Biochemist: The target is Trafficking protein particle complex subunit 2-like protein, from the Culex pipiens complex.

Target sequence: MCACVSIIGKDNSPLYIATANVDKEIELQYQVHASLDVIEEKCASSQKQNADGRELYLGLLNSTEIYKIYGYVTNTKVKFVIVIDSSNTSFRENEVRSMFRNLHSLYTDAVCNPFYIPGEPLTSKAFDSNVRNIITTN

Starting binder: QEEKEEKEEKEEIELEIELRELLIEIIIKEKNVERSPDYSERIKKLLRKLARMIIKIIKGDRNLKRKARIVRRFLSYADFIIRRQ

In silico complex, binder last:
């Protein structure tokens, strides 16, 4: 089950947070923000390589006994982080890839709205509902 | 080597001062929210938990540079919580 979805801006300011269990939000956000160092490290490595067809998906950023944290970075340096509860080992990485593709599509739709102010939190109810559907169906 | 060690010691002192200032900042933010009637009990609860987590990070993590980065990010998250209401 997906525990958390976070969208973090280029300047590491939070833009959106959805947590399945609100009582766990602070400890999950600790994992997310600690994992941003790994995202920046992976992005720095990618810039040094002559890589065609760069993949936006970064894969597993960090793992604890209870969480697996996955990352994804857009070409505009907006970061997506998905936290999965690792108590069930049946969850598969290709499902995480699909979740990021859906999230990226939803994000793109939200920021293409002419009333959205870039760099501000994503507050659309439609966006929030669609992201929470991703959390509940996985 | 002596100059490098002196520079590293000065950097560590500056990081410790910064962490003290960041701790003061979150304590003030939490108290201001706690005392204000303008914030919901949910927001007050979240900010109390966040302040406790920052204190735990400052006390527990031995890597000063990593600690400072995480604490700065959590202060940004505090502002996000306050604005989300």
């Amino acid at each position: 089950m997906c525990a958390c979805v976070s969208i973090i801006g280029k300047d590491n300011s939070p833009l959106y947070i959805a947590t399945a269990n609100v009582d766990k939000e602070i400890e999950l956000q600790y994992q997310v923000h600690a994992s941003l160092d790994v995202i920046e490290e992976k992005c720095a490595s990618s810039q040094k390589q002559n890589a065609d067809g760069r993949e936006l998906y970064l894969g597993l950023l960090n793992s604890t006994e209870i969480y697996k944290i996955y990352g994804y970075v857009t070409n505009t340096k907006v970061k997506f982080v998905i936290v999965i509860d690792s108590s069930n080992t049946s969850f598969r990485e290709n499902e995480v890839r699909s979740m990021f593709r859906n999230l990226h599509s939803l994000y793109t739709d939200a920021v293409c709205n002419p009333f959205y102010i870039p760099g501000e939190p994503l507050t659309s109810k439609a966006f929030d509902s669609n992201v929470r559907n991703i959390i509940t169906t996985n | 080597q002596e100059e490098k060690e002196e520079k590293e010691e000065k950097e560590e002192i500056e990081l410790e001062i910064e962490l003290r200032e960041l701790l003061i900042e979150i304590i003030i933010k939490e108290k201001n929210v706690e005392r204000s009637p303008d914030y919901s009990e949910r927001i007050k609860k979240l900010l109390r938990k966040l302040a406790r987590m920052i204190i735990k990070i400052i006390k527990g993590d031995r890597n000063l540079k990593r600690k400072a980065r995480i604490v700065r990010r959590f202060l940004s998250y505090a502002d996000f919580i306050i604005r989300r209401q």

Structural biologist: All structures and binding effects here are computed rather than measured, so they may be mistaken.

Biochemist: What does I70A, in the binder's third helix, do?

Structural biologist: It is expected to hurt badly. I70 rests against the target's Y30 and A34, and with alanine there the binder has no reliable predicted placement. The methyl group is probably too small to cover that hydrophobic patch. The starting design remains the baseline.

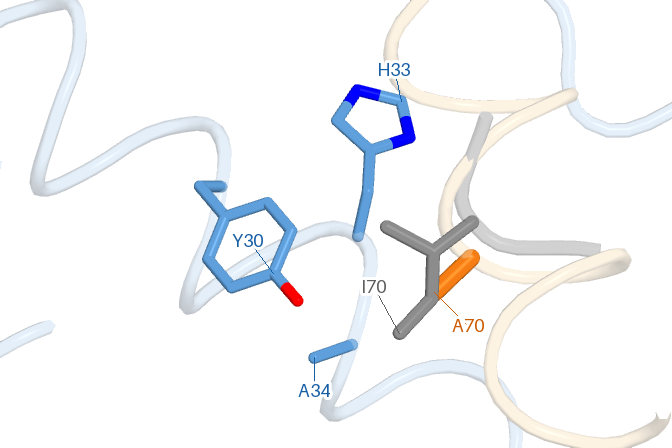
I70A beside target Y30, H33 and A34, with the old side chain gray, the new one orange and target residues blue. Here and below, any dashes link polar atoms that lie close in one sampled model; the text goes by what most predictions agree on, which may be fewer bonds.

Biochemist: And F80Y, farther along that helix?

Structural biologist: Little change is expected, so it isn't kept. The ring still meets target P14, Y16, I17 and P121, giving up L15 while gaining a hydrogen bond to the I17 backbone. The gain and loss may cancel.

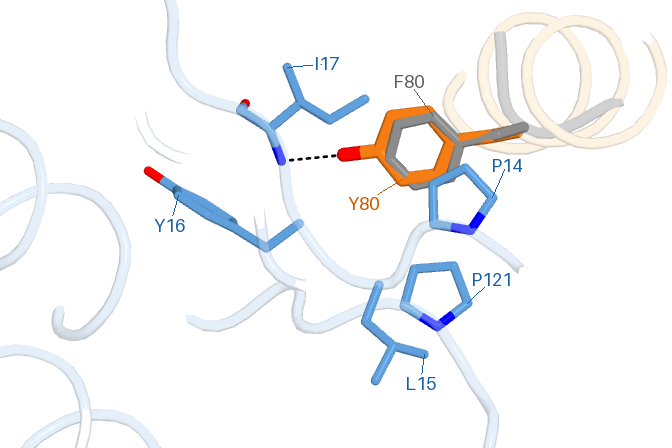
F80Y among target P14, L15, Y16, I17 and P121.

Biochemist: What about R42I in helix 2 with R66K in helix 3?

Structural biologist: That pair is expected to hurt severely. Binder R42 only grazes target V22, and R66 skims target Y30, A34 and D37, yet the mutant cannot be placed with confidence. Such faint contacts don't explain the loss.

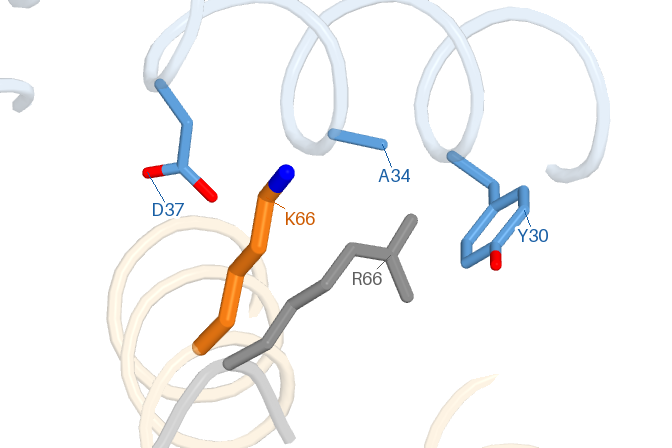
R66K, overlaid on the baseline's pose, near target Y30, A34 and D37.

Biochemist: Suppose R42K comes with F80G?

Structural biologist: This mutant is also expected to hurt greatly, and no convincing complex emerges. Lysine keeps the charge near target V22, while glycine removes the ring lying on target P14 through I17 and P121, and may loosen the helix. The two effects can't be separated here.

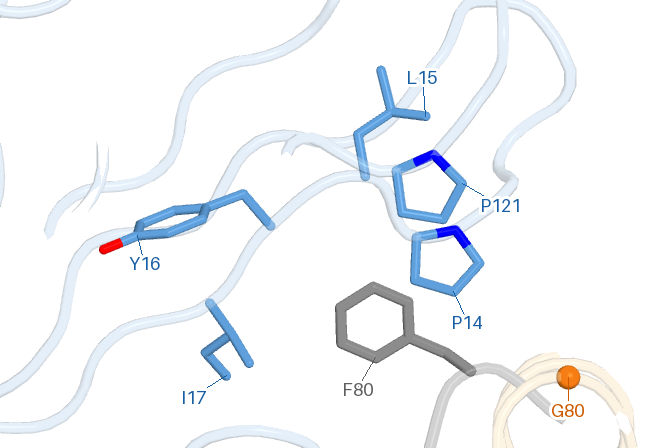
F80G with target P14, L15, Y16, I17 and P121.

Biochemist: How does S76K, in helix 3, fare?

Structural biologist: It is expected to help, and it enters the baseline. Serine hardly reaches target S13 and P14, whereas lysine lies along S13 and hydrogen-bonds to the target's D11 backbone. Its length seems to bring that loop within reach. Elsewhere, binder R69 settles against target D37, and binder K45 loses its salt bridge to target D23.

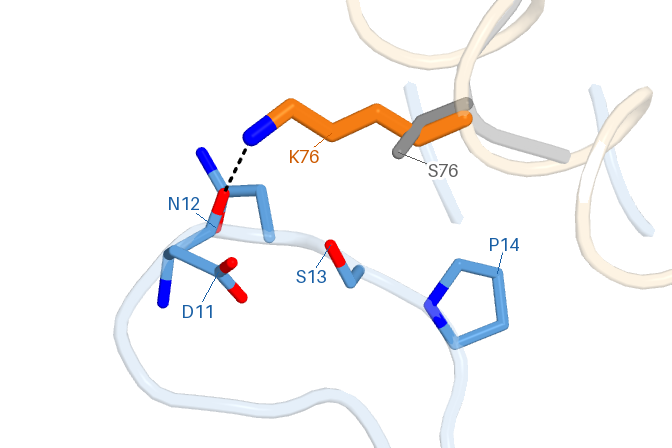
S76K beside target D11, N12, S13 and P14.

Biochemist: What happens with K49Y in helix 2, plus R66A?

Structural biologist: Together they are expected to hurt a great deal, leaving the binding arrangement uncertain. In this baseline, K49 only brushes target D23 and I26, and R66 is just as marginal. Both edits remove positive charge near target acids, D23 and D37, which might matter, but the contacts offer little explanation.

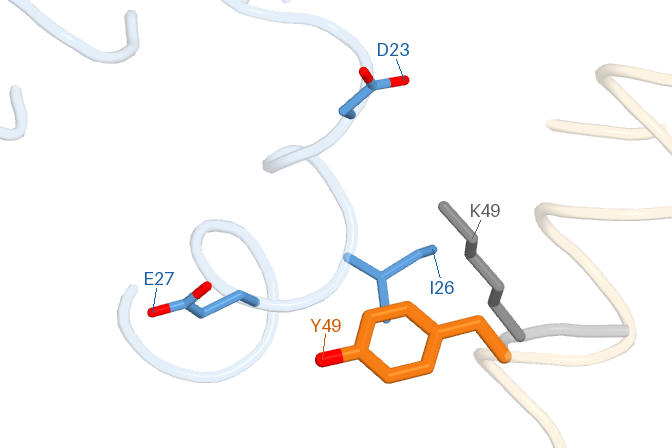
K49Y near target D23, I26 and E27.

Biochemist: And F74Y with K76G, both in helix 3?

Structural biologist: They are expected to hurt sharply, with no dependable fit to the target. F74 sits against target Q29, Y30 and H33, where an added hydroxyl may be hard to accommodate. Glycine removes the side chain that reaches target D11 and S13. Either edit could be responsible.

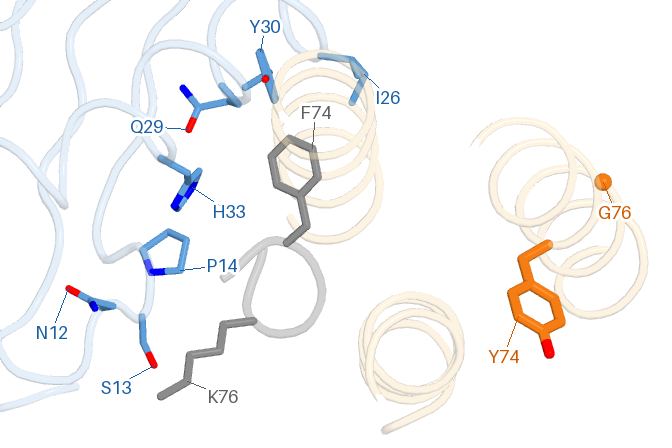
F74Y and K76G, overlaid on the baseline's pose, with target residues including S13, Q29, Y30 and H33.

Biochemist: What about K76L alone?

Structural biologist: It is expected to make no real difference, so lysine stays. Leucine gives up the hydrogen bond to target D11 but leans on N12 and S13, while binder R69 loses its packing against target D37. Reaching this loop may matter more than charge or that particular bond.

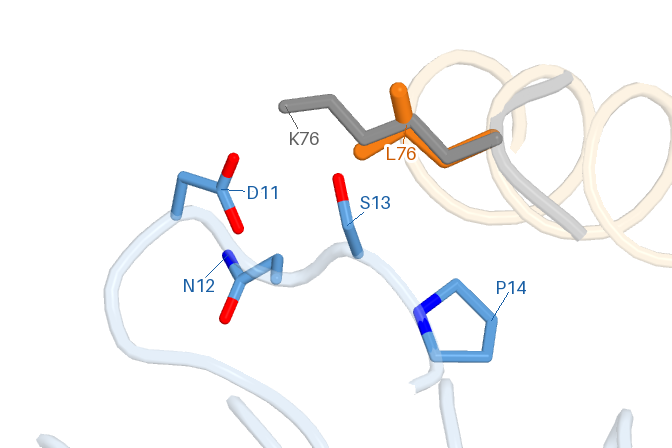
K76L beside target D11, N12, S13 and P14.

Biochemist: What if F80Y is paired with R84M, near the end of helix 3?

Structural biologist: The combination is expected to help, and both edits are carried forward. Y80 hydrogen-bonds to the target's I17 backbone and keeps P14 and P121, though not L15 and Y16. Position 84 trades a salt bridge with target E25 for contact with P121 and T123, a surface that plausibly suits flexible, nonpolar methionine. Binder Y77 also shifts its packing from target P14 to E25. F80Y alone looks neutral in the starting design, but without R84M alone, we can't tell methionine's effect from cooperation between them.

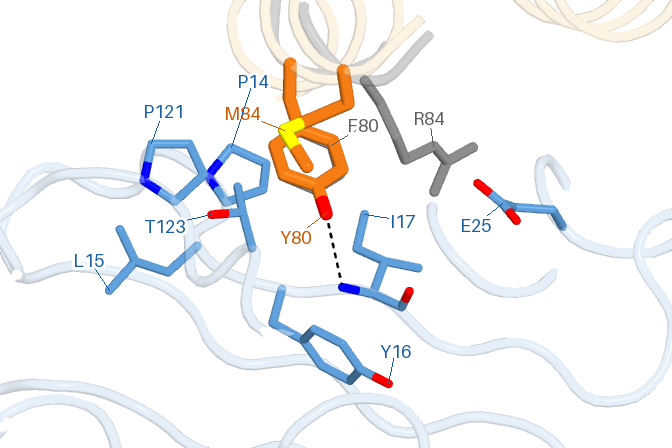
F80Y and R84M with target residues including P14, I17, E25, P121 and T123.

Biochemist: How do K49R and I57L, in helix 2, compare with that baseline?

Structural biologist: They are expected to hurt. Arginine reproduces the contacts K49 now makes, a hydrogen bond to the target's D23 backbone and packing against I26. Leucine, however, loses isoleucine's hold on target Y30. Branching may matter there, although the pair doesn't isolate it.

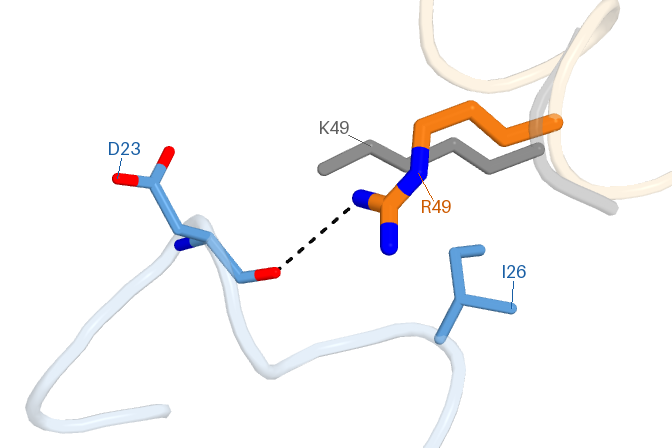
K49R with target D23 and I26.

Biochemist: What does Y80Q do?

Structural biologist: It is expected to hurt heavily, and the binder's position becomes unclear. Glutamine can form hydrogen bonds, but it lacks the broad ring that covers target P14, I17 and P121. Since phenylalanine and tyrosine both serve, the ring is probably what this site needs.

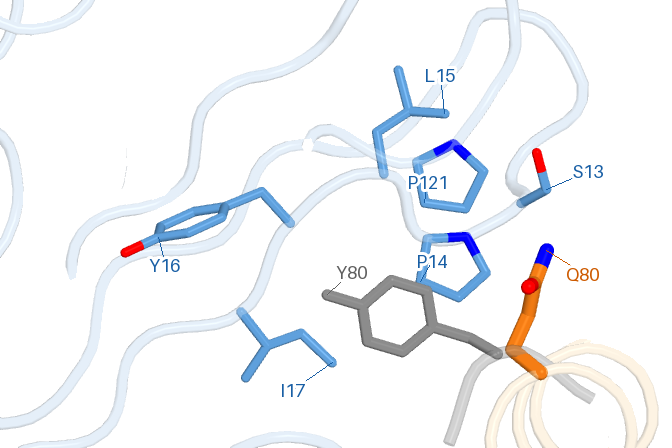
Y80Q among target S13, P14, L15, Y16, I17 and P121.

Biochemist: And L46Q, in helix 2, together with I57L?

Structural biologist: Those edits are expected to hurt considerably. Position 46 exchanges nonpolar contact with target I26 for a hydrogen bond to E25, and L57 scarcely reaches target Y30. Binder I70 also loses Y30, while binder Y77 moves its packing from target E25 to P14. The new polar bond apparently can't offset thinner hydrophobic coverage.

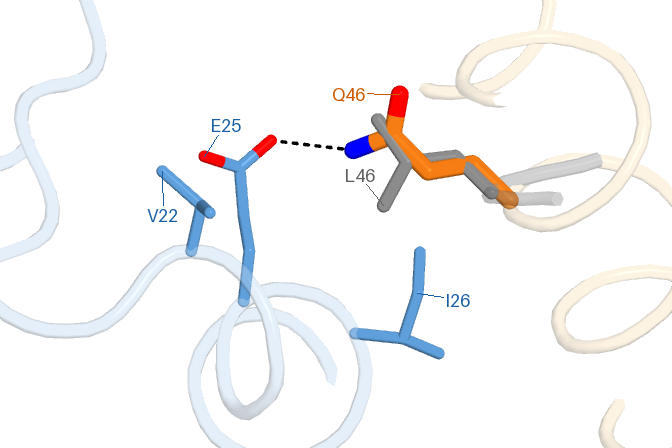
L46Q near target V22, E25 and I26.

Biochemist: How about M53F, in the same helix?

Structural biologist: It is expected to hurt, despite added contacts. Phenylalanine keeps target I26 and gains Y30, and binder F74 now reaches I26 too. The contacts don't account for the result, though a rigid ring may fit less comfortably than methionine.

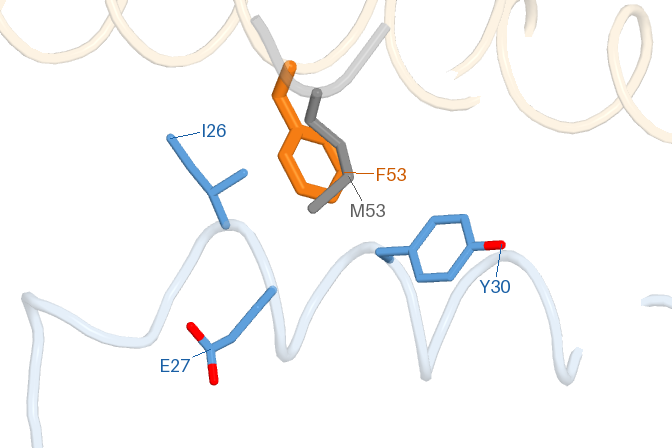
M53F beside target I26, E27 and Y30.

Biochemist: What comes of R83F, in helix 3?

Structural biologist: This one is expected to hurt severely, with no trustworthy placement for the mutant. R83 forms a salt bridge with target E120 and lies against P121. Phenylalanine offers nonpolar surface but no charge, so losing the ion pair is a likely cause.

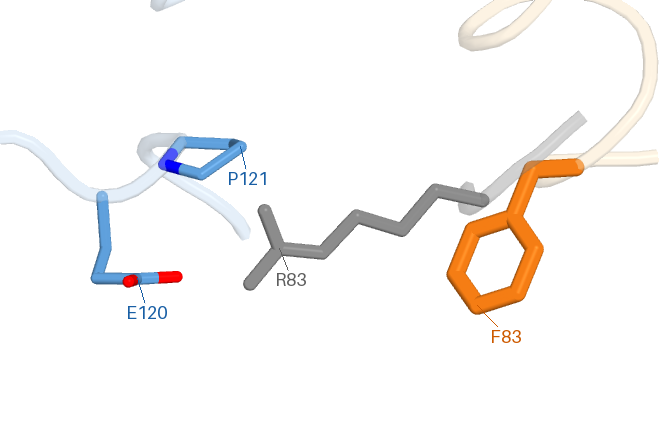
R83F with target E120 and P121.

Biochemist: And Y77V, also in helix 3?

Structural biologist: Valine is expected to help, and it joins the baseline. Tyrosine contacts target I17, E25, I26 and Q29 and hydrogen-bonds to E25, whereas valine touches P14 and H33. Binder F74 switches from target H33 to I26. Perhaps the smaller side chain lets the helix seat better, outweighing the lost contacts.

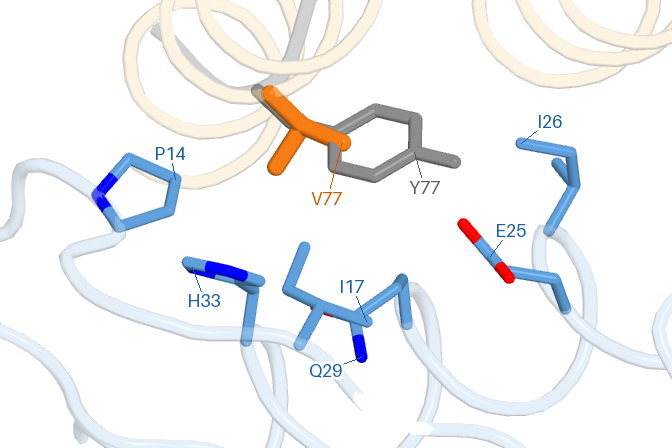
Y77V among target P14, I17, E25, I26, Q29 and H33.

Biochemist: What does L50K do in helix 2?

Structural biologist: It is expected to hurt. Leucine presses against target I26, which lysine hardly meets. Binder K49 and M53 lose I26 too, and F74 loses target Q29. New contacts from binder M53, R62 and V77 to target E27, Y30 and Q29, respectively, don't compensate. A charge here probably disturbs the hydrophobic cluster around I26.

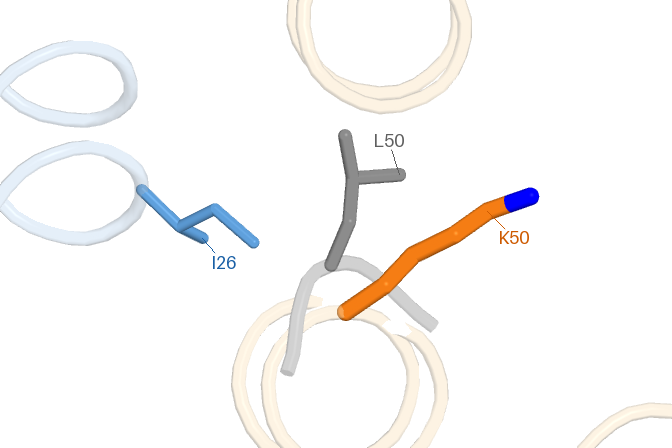
L50K beside target I26.

Biochemist: Suppose L46H is combined with I70G?

Structural biologist: The pair is expected to hurt badly, and no clear binding arrangement is predicted. Histidine puts a polar ring where leucine meets target I26, and glycine strips away the side chain covering target Y30 and A34. Both helices may lose their footing, so neither edit takes sole blame.

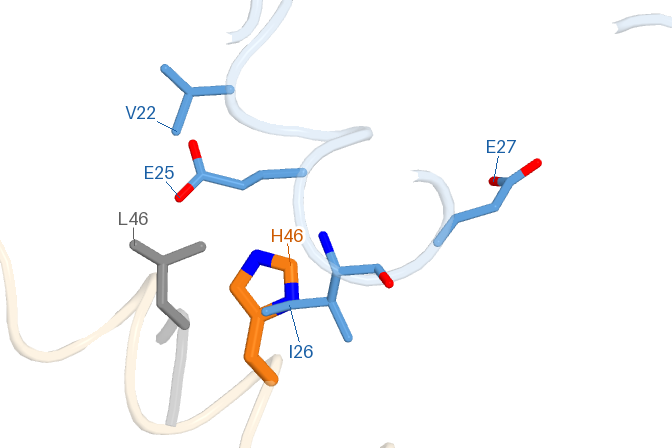
L46H, overlaid on the baseline's pose, near target V22, E25, I26 and E27.

Biochemist: And I70A alone, on the current baseline?

Structural biologist: Again it is expected to hurt, though less than in the starting design. Alanine keeps no lasting contact with target Y30 or A34, and binder V77 slips off target P14. The accumulated edits may cushion the loss, but isoleucine stays.

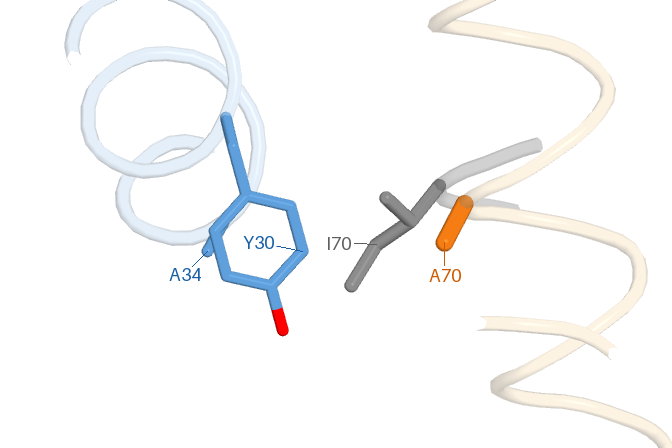
I70A with target Y30 and A34.

Biochemist: Which design comes out best overall?

Structural biologist: The one carrying S76K, Y77V, F80Y and R84M. Together these edits are expected to help greatly relative to the start, and the interface is modelled with confidence.

Final binder: QEEKEEKEEKEEIELEIELRELLIEIIIKEKNVERSPDYSERIKKLLRKLARMIIKIIKGDRNLKRKARIVRRFLKVADYIIRMQ

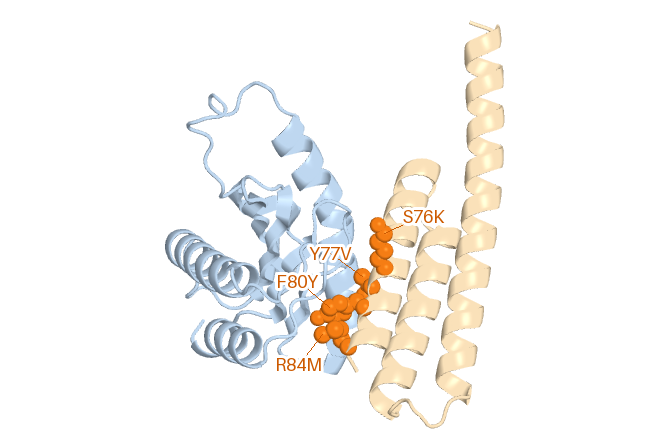
The final complex, with the target pale blue, the binder pale orange and the side chains changed by S76K, Y77V, F80Y and R84M as orange spheres.

Biochemist: So what does this target want from a binder?

Structural biologist: The predictions favor hydrophobic coverage of the target's I26, Y30 and A34, supplied by binder L46, L50, M53, I57, I70 and F74. Along helix 3, they favor a longer side chain such as lysine or leucine at 76, compact valine at 77, and an aromatic ring at 80 against target P14, I17 and P121. Methionine at 84, alongside Y80, extends that coverage to target T123.

Around these patches, positive side chains meet the target's acids: binder K45 pairs with D23, R69 and R73 with D37, and R83 with E120, though only R83 is probed by an edit. The predictions argue against shrinking binder position 70, removing the ring at 80, putting lysine at 50, or placing phenylalanine at 53 or 83. Paired edits also suggest caution with polar residues at 46, leucine at 57, and even the lightly engaged arginines at 42 and 66.